Interviewer: What is the target, and where does the binder sit?

Designer: It is an HD domain-containing protein from unclassified Straboviridae. The site is a largely helical surface with adjoining loops, mixing hydrophobic and charged side chains. All structures and binding outcomes here are computed predictions, with no experimental measurement behind them.

Interviewer: The target sequence is: MNPLLAKALGHVEEIHKDDKYGENPYMYHINNVYRRVALGAFHVPDEILIKVCILALYHDAYEDHSNKVNLDWFAMTYGEDLKNSLLAISFNKGHETREEYYQRVEKDYYASFVKYHDAKENAFNCYVEGNTEREKYYQAIVERFENCALNVYAPT

The starting design, an 83-residue minibinder, is: MKKKKKNKTKKEKKREKKKKYFKEYYFDDNPDLKKLYKKQLEKAKKNKGGGSSKKPYKKSTKSRIIESLIEFFKENGFEDLLE

Co-folded model of the target and the binder:
Amino acid sequence: MNPLLAKALGHVEEIHKDDKYGENPYMYHINNVYRRVALGAFHVPDEILIKVCILALYHDAYEDHSNKVNLDWFAMTYGEDLKNSLLAISFNKGHETREEYYQRVEKDYYASFVKYHDAKENAFNCYVEGNTEREKYYQAIVERFENCALNVYAPT
Amino acid sequence: MKKKKKNKTKKEKKREKKKKYFKEYYFDDNPDLKKLYKKQLEKAKKNKGGGSSKKPYKKSTKSRIIESLIEFFKENGFEDLLE
């Protein structure tokens, strides 16, 4: 495994160690989103692939556990661009509307692609559970982000 | 003597949905992936038994992603989808 990906995985495993996603450990959800992102970006250059996968692993870490993610360390470790993407994808509950949040995510190269796949994974889980209303909610987010830069990147 | 009829549980229905999803949507989202995936399986079969003399070369990030997906299917008992 790439050293930065291995570092990211170990770190988010510790951050989310007590978290749950339904009946599963939270890392079940993180790993599913990561696999979607890795497969969906499979054809992009390796540097971009590694960065978007790191963001997929961390996509809930700052939102849920901001005290466990030192932003200066994150920027030094993964780059300033990924720190900005981490901040973009992290909903600031009580301080912004969902529309303000989506507009910020839409402008970020890595965050928009990760948000797209996070929404697809959540919609799939709602489908499996038979939760039609929440499935429709997530599907609207999928449709909003389907034209992000990495989704329109295609080899010719 | 009572005979018990086997019925699908809620848990079994969810597992069937997940398996169908992995079969259809992973490959639908990545149309070339099935081809690369089968190529990786054939390569792994040929290299079993230690034919190569030395390996200073590290596997690419993309090759490791495919191997991780193969192992994920095996761990979930979806190995029949690997054909």

What happens with Leu33Met in binder helix 3 and Ile66Tyr in helix 5?

Designer: The modelled interaction gets weaker. Binder Leu33 originally rests on target Leu39, and binder Ile66 on target Phe42. The variant cannot be placed reliably. The longer methionine or bulkier tyrosine may fit this hydrophobic patch poorly, but their effects cannot be separated.

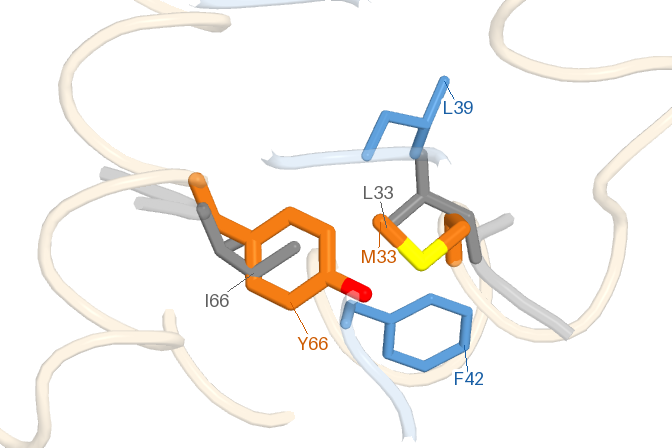
Leu33Met and Ile66Tyr near target Leu39 and Phe42, with old side chains gray, new ones orange and target residues blue. Here and below, any dashes link polar atoms that lie close in one sampled model; the discussion ignores those that don't recur across predictions.

Interviewer: What about Leu36Gln, in helix 3?

Designer: Predicted binding is about the same, so the start remains the working design. Glutamine lies against target Phe42 as leucine does, suggesting that this contact tolerates a polar side chain.

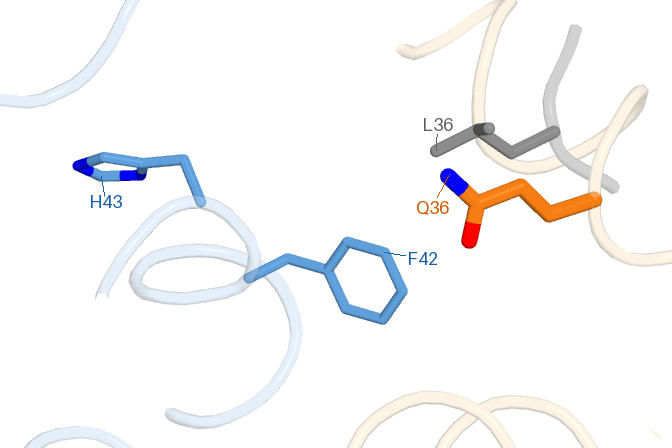
Leu36Gln beside target Phe42 and His43.

Interviewer: And Leu33Lys?

Designer: The modelled interaction holds steady, and leucine stays. Lysine trades the contact with target Leu39 for Gly40 and His43, hydrogen bonding to the Gly40 backbone. Binder Tyr25 and Tyr37 also pick up target Arg36 and Leu39, respectively, so gains may offset the loss.

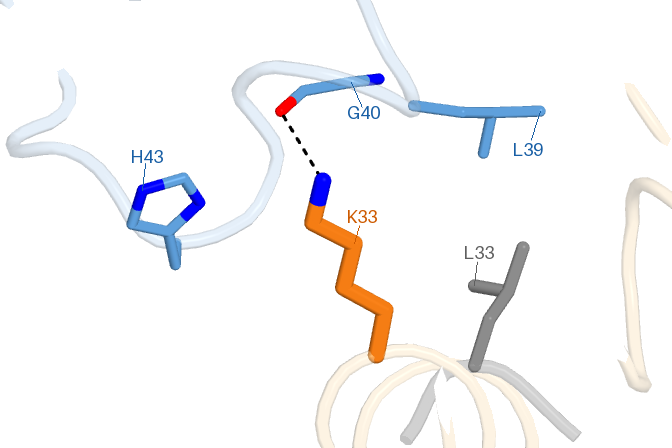
Leu33Lys with target Leu39, Gly40 and His43.

Interviewer: How does Lys14Gln, in helix 2, fare?

Designer: It makes little difference to the modelled interaction and is not kept. Glutamine retains the contact with target Val128 but loses lysine's salt bridge to Glu129. That charge pair apparently adds little, as is common where water competes for the charges.

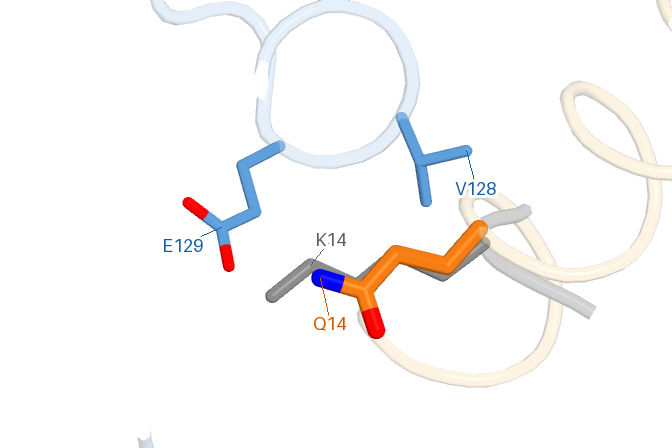
Lys14Gln beside target Val128 and Glu129.

Interviewer: What does Leu36Thr do?

Designer: Predicted strength is essentially unchanged, so Leu36 remains. The shorter threonine only grazes target Phe42, while binder Tyr25 gains contacts with target Arg36 and Lys120. Either those compensate or close packing at position 36 matters little.

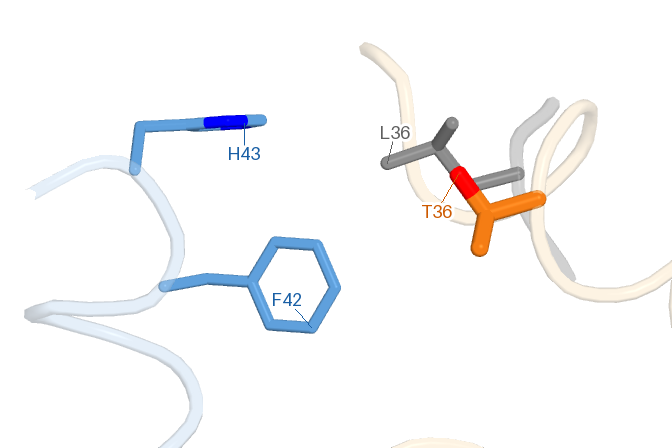
Leu36Thr near target Phe42 and His43.

Interviewer: And Lys18Asp in helix 2 with Lys62Glu in helix 5?

Designer: Together they weaken the modelled interaction. Binder Lys18 hydrogen bonds to target Tyr28 and touches Phe124. Binder Lys62 hydrogen bonds to the backbone of target Phe42 and Val44 and lies along Phe42 and Leu49. The variant's placement is uncertain. Shorter, acidic side chains cannot donate hydrogen bonds as lysine does, which may matter at either position.

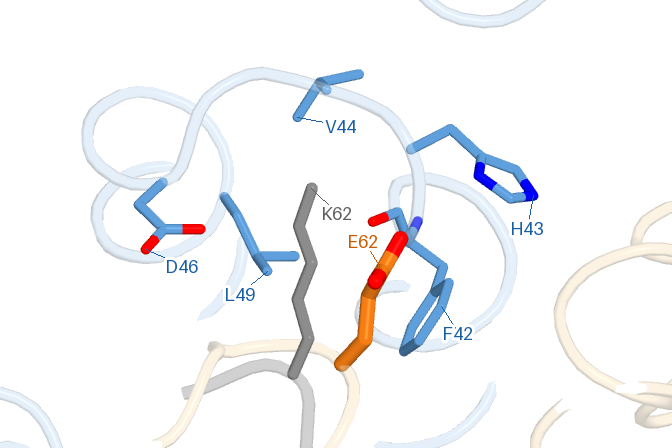
Lys62Glu, overlaid on the earlier design's pose, with target Phe42, His43, Val44, Asp46 and Leu49.

Interviewer: What comes of Ser68Asn, in helix 5?

Designer: The modelled interaction gets stronger, and this variant becomes the working design. Serine has no consistent contact, whereas asparagine hydrogen bonds to target Arg35. Its amide reaches farther and offers an oxygen to arginine, which probably explains the gain.

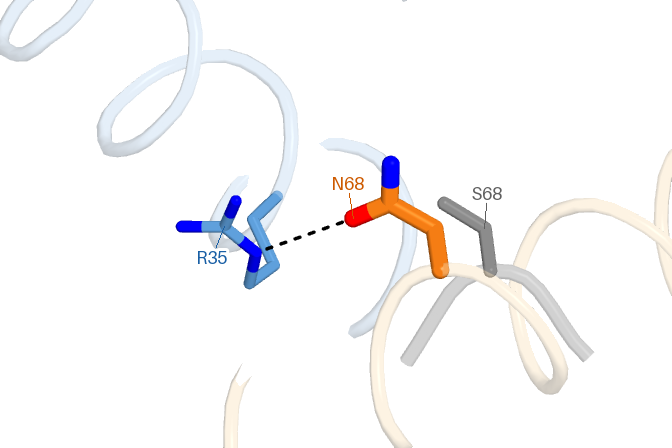
Ser68Asn beside target Arg35.

Interviewer: What about Phe22Arg, in helix 2?

Designer: The modelled interaction becomes much weaker. In the working design, binder Phe22 sits against target Phe124; with arginine, no dependable binding arrangement emerges. The likely cost is exchanging an aromatic partner for a charge beside a hydrophobic ring.

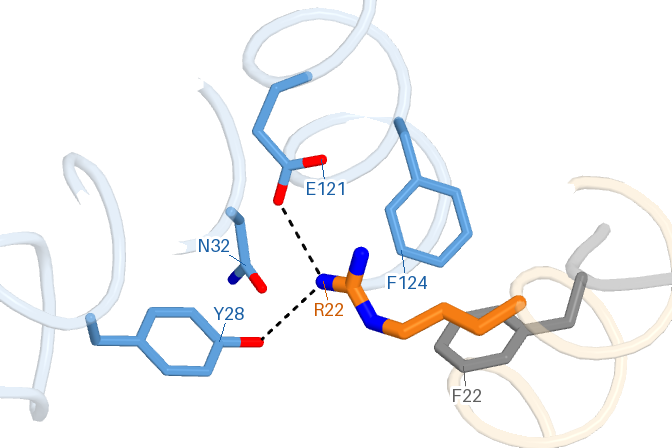
Phe22Arg with target Tyr28, Asn32, Glu121 and Phe124.

Interviewer: And Pro56Asp with Lys59Arg, both in helix 4?

Designer: This pair strengthens the modelled interaction, and both are carried forward. Neither position touches the target consistently, before or after, although binder Tyr25 gains contact with target Arg36. Direct contacts do not explain the result. An effect on the binder's own helix is possible, but neither replacement can be credited alone.

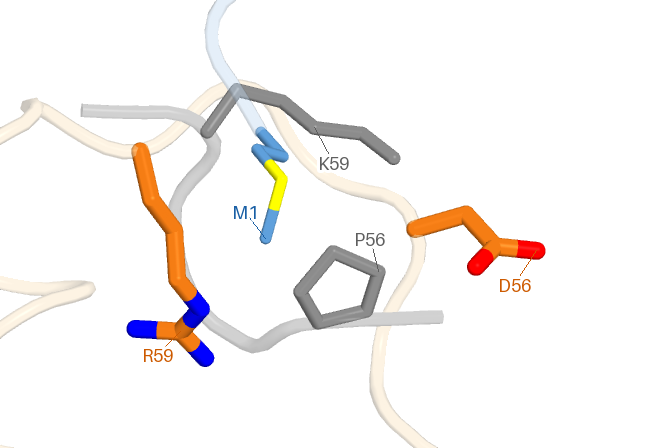
Pro56Asp and Lys59Arg, shown with target Met1.

Interviewer: How do Lys62Val and Ile65Ala, in helix 5, compare with that design?

Designer: Predicted binding is stronger, so both join the working design. Valine keeps target Phe42 but gives up lysine's backbone hydrogen bonds and its contact with Leu49. Alanine meets target Leu39, where isoleucine meets Ala38, Phe42 and Leu49.

Elsewhere, binder Lys18 reaches target Val128, binder Asp32 reaches target Phe42, and the backbone of binder Thr61 hydrogen bonds to target Asp46, while binder Ile66 leaves Phe42. The smaller pair may let the binder settle differently against the hydrophobic patch.

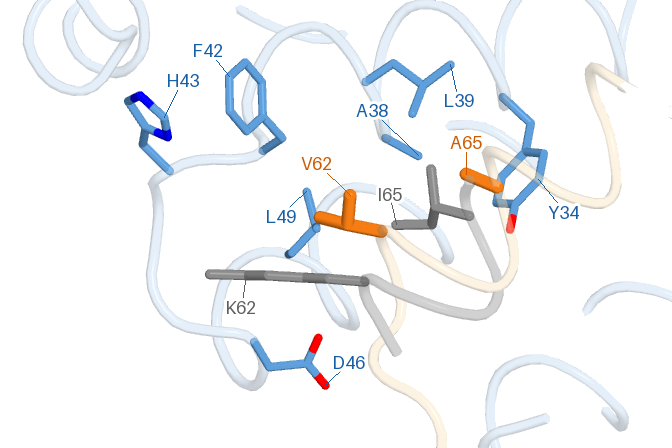
Lys62Val and Ile65Ala among target residues including Ala38, Leu39, Phe42, Asp46 and Leu49.

Interviewer: What happens with Lys14Gly and Val62Thr?

Designer: The modelled interaction weakens sharply. Binder Lys14 normally meets target Val128 and Glu129, and binder Val62 meets target Phe42, but this variant has no trustworthy placement. Since glutamine is tolerated at position 14, losing the salt bridge seems an insufficient reason. Glycine may loosen the helix, or threonine's hydroxyl may suit Phe42 poorly.

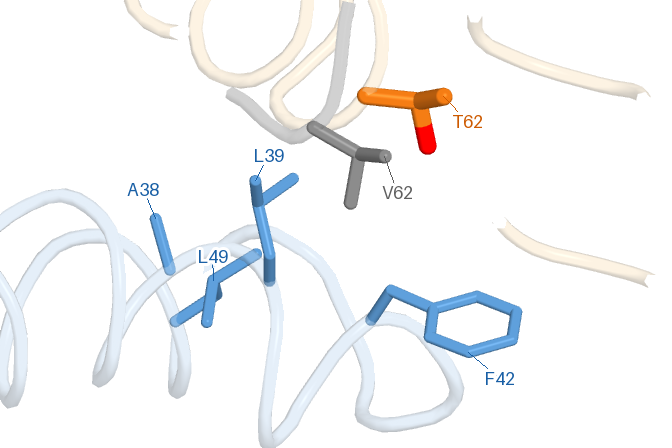
Val62Thr, overlaid on the earlier design's pose, with target Ala38, Leu39, Phe42 and Leu49.

Interviewer: And Lys14Arg with Asn68Pro?

Designer: Predicted binding is far weaker. The binder's position becomes uncertain, so whether arginine inherits the salt bridge to target Glu129 is unknown. Proline cannot reproduce asparagine's hydrogen bond to target Arg35 and tends to break helices. That makes it the likelier cause, though it is not isolated.

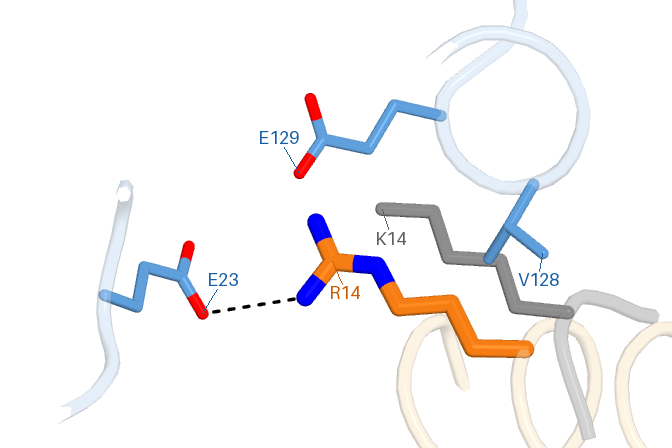
Lys14Arg near target Glu23, Val128 and Glu129.

Interviewer: What about Tyr26Asp in helix 2 with Phe72Tyr in helix 5?

Designer: They make the modelled interaction much weaker. Binder Tyr26 covers target Leu39, and binder Phe72 lies against target Tyr28 and Arg35; the new contacts cannot be read reliably. Aspartate replaces a ring with a charge beside leucine, and tyrosine adds a hydroxyl needing room and a partner. Either could be responsible.

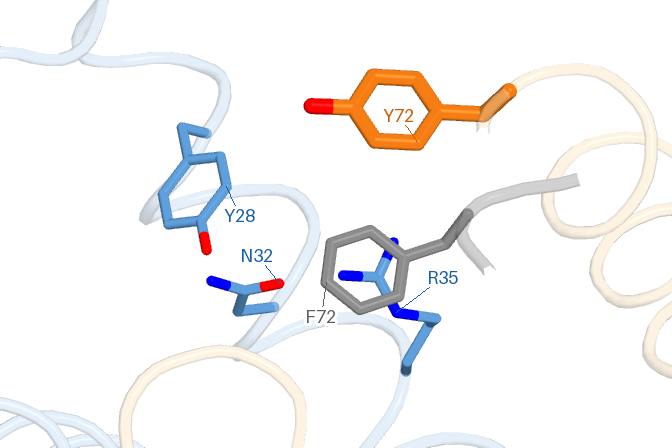
Phe72Tyr, overlaid on the earlier design's pose, with target Tyr28, Asn32 and Arg35.

Interviewer: How do Val62Ile and Ala65Ile fare?

Designer: There is a large drop in predicted strength. Position 62 still touches target Phe42, and position 65 adds target Ala38 to Leu39, but binder Thr61 loses its backbone hydrogen bond to target Asp46. The combined bulk may shift helix 5. Earlier working designs accommodate Ile65, so its effect may depend on its neighbors.

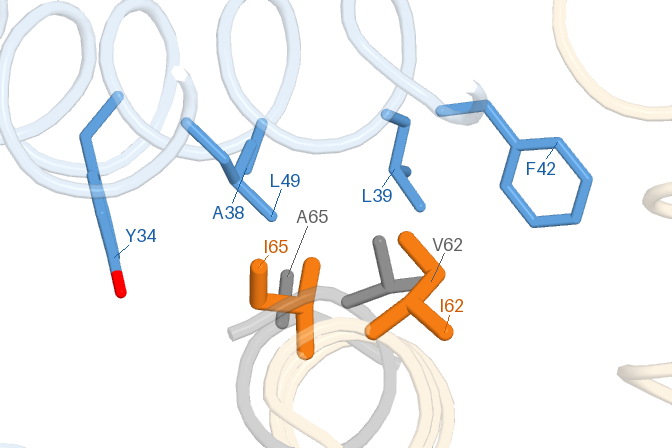
Val62Ile and Ala65Ile with target Tyr34, Ala38, Leu39, Phe42 and Leu49.

Interviewer: And Lys58Ile, in helix 4?

Designer: The modelled interaction grows stronger, and Ile58 enters the working design. Lysine makes no lasting contact, and isoleucine merely brushes target Met1 and Asn2, which hardly explains the gain. Binder Thr61 also loses its hydrogen bonds to target Asp46, so these appear dispensable and are unlikely to explain the previous variant's drop by themselves.

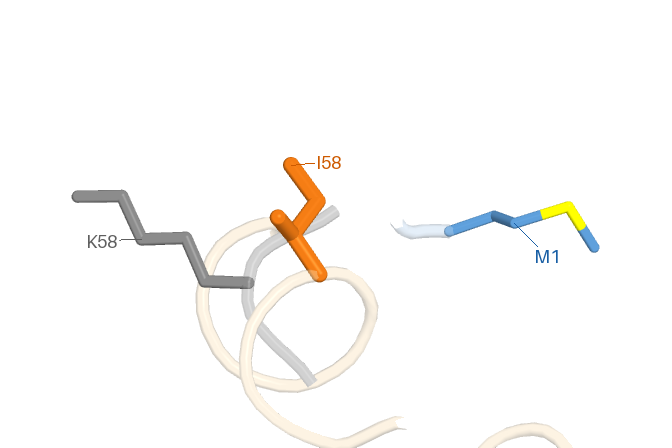
Lys58Ile near target Met1.

Interviewer: What comes of Gln40Ala in helix 3 with Thr61Ile in helix 5?

Designer: The result is a much weaker modelled interaction. Binder position 40 has no regular contact in either form. Binder Thr61 touches target Leu49, while isoleucine also reaches Ile50 and Cys53 and makes a backbone hydrogen bond to Tyr34. However, binder Asp32, Arg64 and Leu69 lose target Phe42, Met1 and Leu39, respectively. A richer local fit may be pulling the wider interface out of place, though Gln40Ala could contribute.

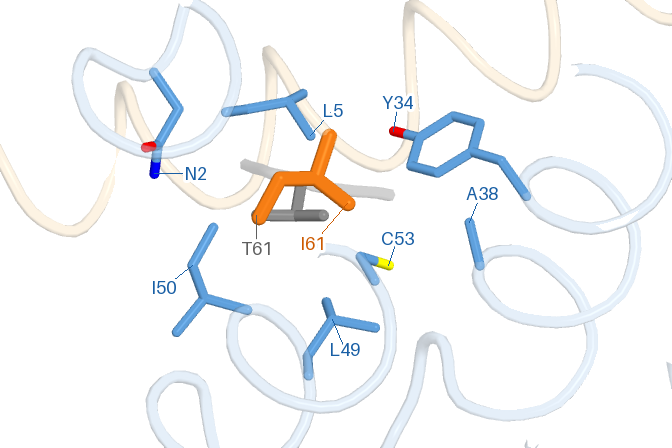
Thr61Ile among target residues including Tyr34, Leu49, Ile50 and Cys53.

Interviewer: What does Tyr25Glu, in helix 2, do?

Designer: It greatly weakens the modelled interaction. Tyrosine lies against target Arg36 and Lys120, and although glutamate complements their charge, the variant finds no clear placement. Arginine and lysine also have long carbon stems and interact well with aromatic rings, so this spot seems to prefer a broad ring.

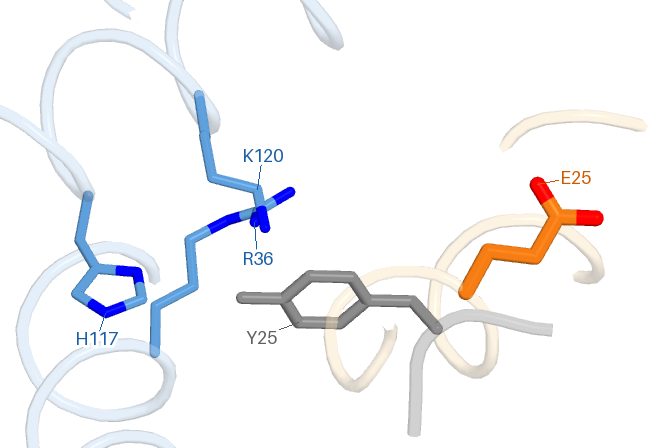
Tyr25Glu beside target Arg36, His117 and Lys120.

Interviewer: And Leu69Ile with Asn76Leu, in helix 5?

Designer: Predicted binding weakens steeply. Binder Leu69 nestles against target Arg35 and Leu39, while binder Asn76 only skims target Tyr28. The variant's contacts are unresolved. Isoleucine branches closer to the backbone and may fit poorly, but the loss of the polar asparagine could also matter.

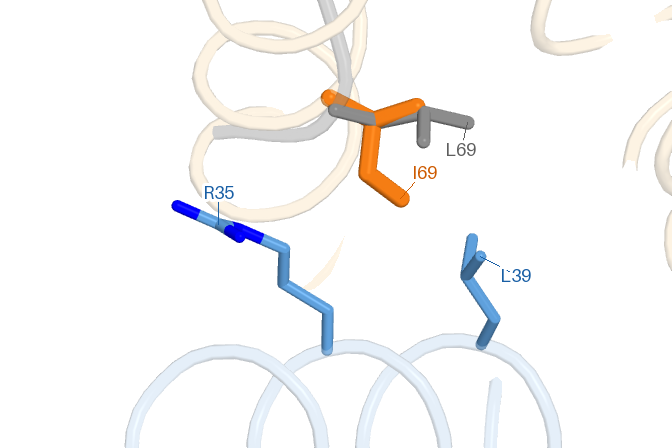
Leu69Ile beside target Arg35 and Leu39.

Interviewer: What about Tyr25Glu together with Thr61Ile?

Designer: The modelled interaction is far weaker here too. No reliable arrangement replaces the one with binder Tyr25 on target Arg36 and Lys120 and binder Thr61 on target Leu49. Tyr25Glu causes a large drop alone, so it could account for this one, and Thr61Ile does not rescue it.

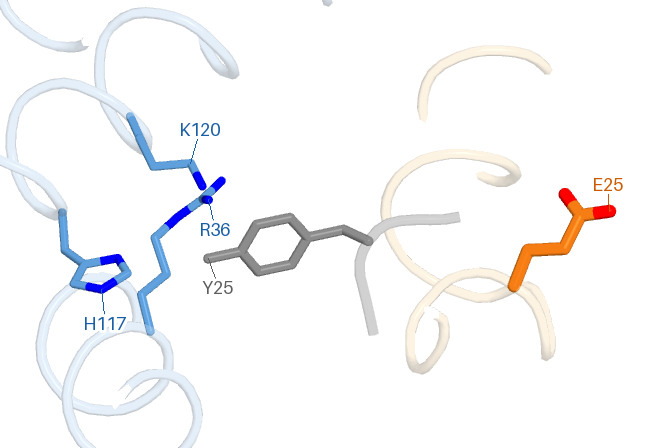
Tyr25Glu, overlaid on the earlier design's pose, with target Arg36, His117 and Lys120.

Interviewer: Which design comes out best overall?

Designer: The one carrying Pro56Asp, Lys58Ile, Lys59Arg, Lys62Val, Ile65Ala and Ser68Asn. Its modelled interaction is far stronger than the starting design's, and its interface is predicted with confidence.

Its sequence is: MKKKKKNKTKKEKKREKKKKYFKEYYFDDNPDLKKLYKKQLEKAKKNKGGGSSKKDYIRSTVSRAIENLIEFFKENGFEDLLE

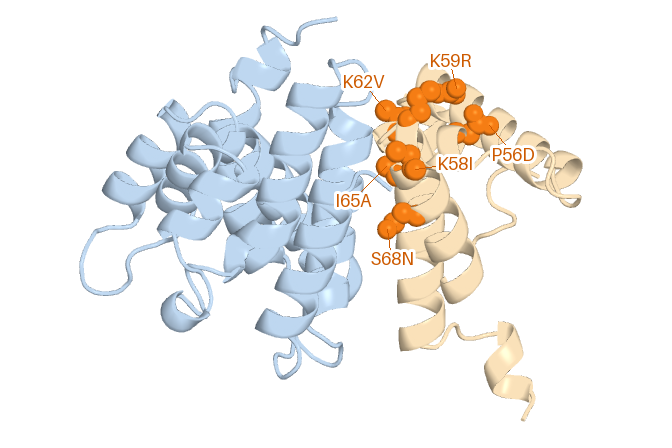
The whole final complex, with the target pale blue, the binder pale orange and side chains that differ from the start as orange spheres.

Interviewer: So what does this target want from a binder?

Designer: The predictions favor an aromatic face on binder helix 2. Phe22 meets target Phe124, and Tyr25 meets target Arg36 and Lys120; a charged replacement at either is very costly on its own. Binder Tyr21 adds a hydrogen bond to target Arg36, and binder Tyr26 covers target Leu39. Binder Lys14, Lys17 and Lys18 surround target Val128, though the salt bridge to Glu129 appears optional.

On helix 5, they favor compact hydrophobic side chains, with Val62 and Ala65 as a pair facing target Phe42 and Leu39. Binder Asn68 supplies a hydrogen bond acceptor for target Arg35, flanked by binder Leu69 and Phe72, and binder Thr61 rests on target Leu49. Helix 3 is more forgiving at positions 33 and 36. Helix 4 does better with Ile58 and with Asp56 and Arg59 together, despite little direct contact.

The predictions argue against trading the aromatic rings for charges or enlarging positions 62 and 65 together. Less certainly, because the evidence comes from paired replacements, they discourage glycine or proline in the contacting helices, acidic residues at 18 and 62, and extra local packing that sacrifices contacts across the rest of the site.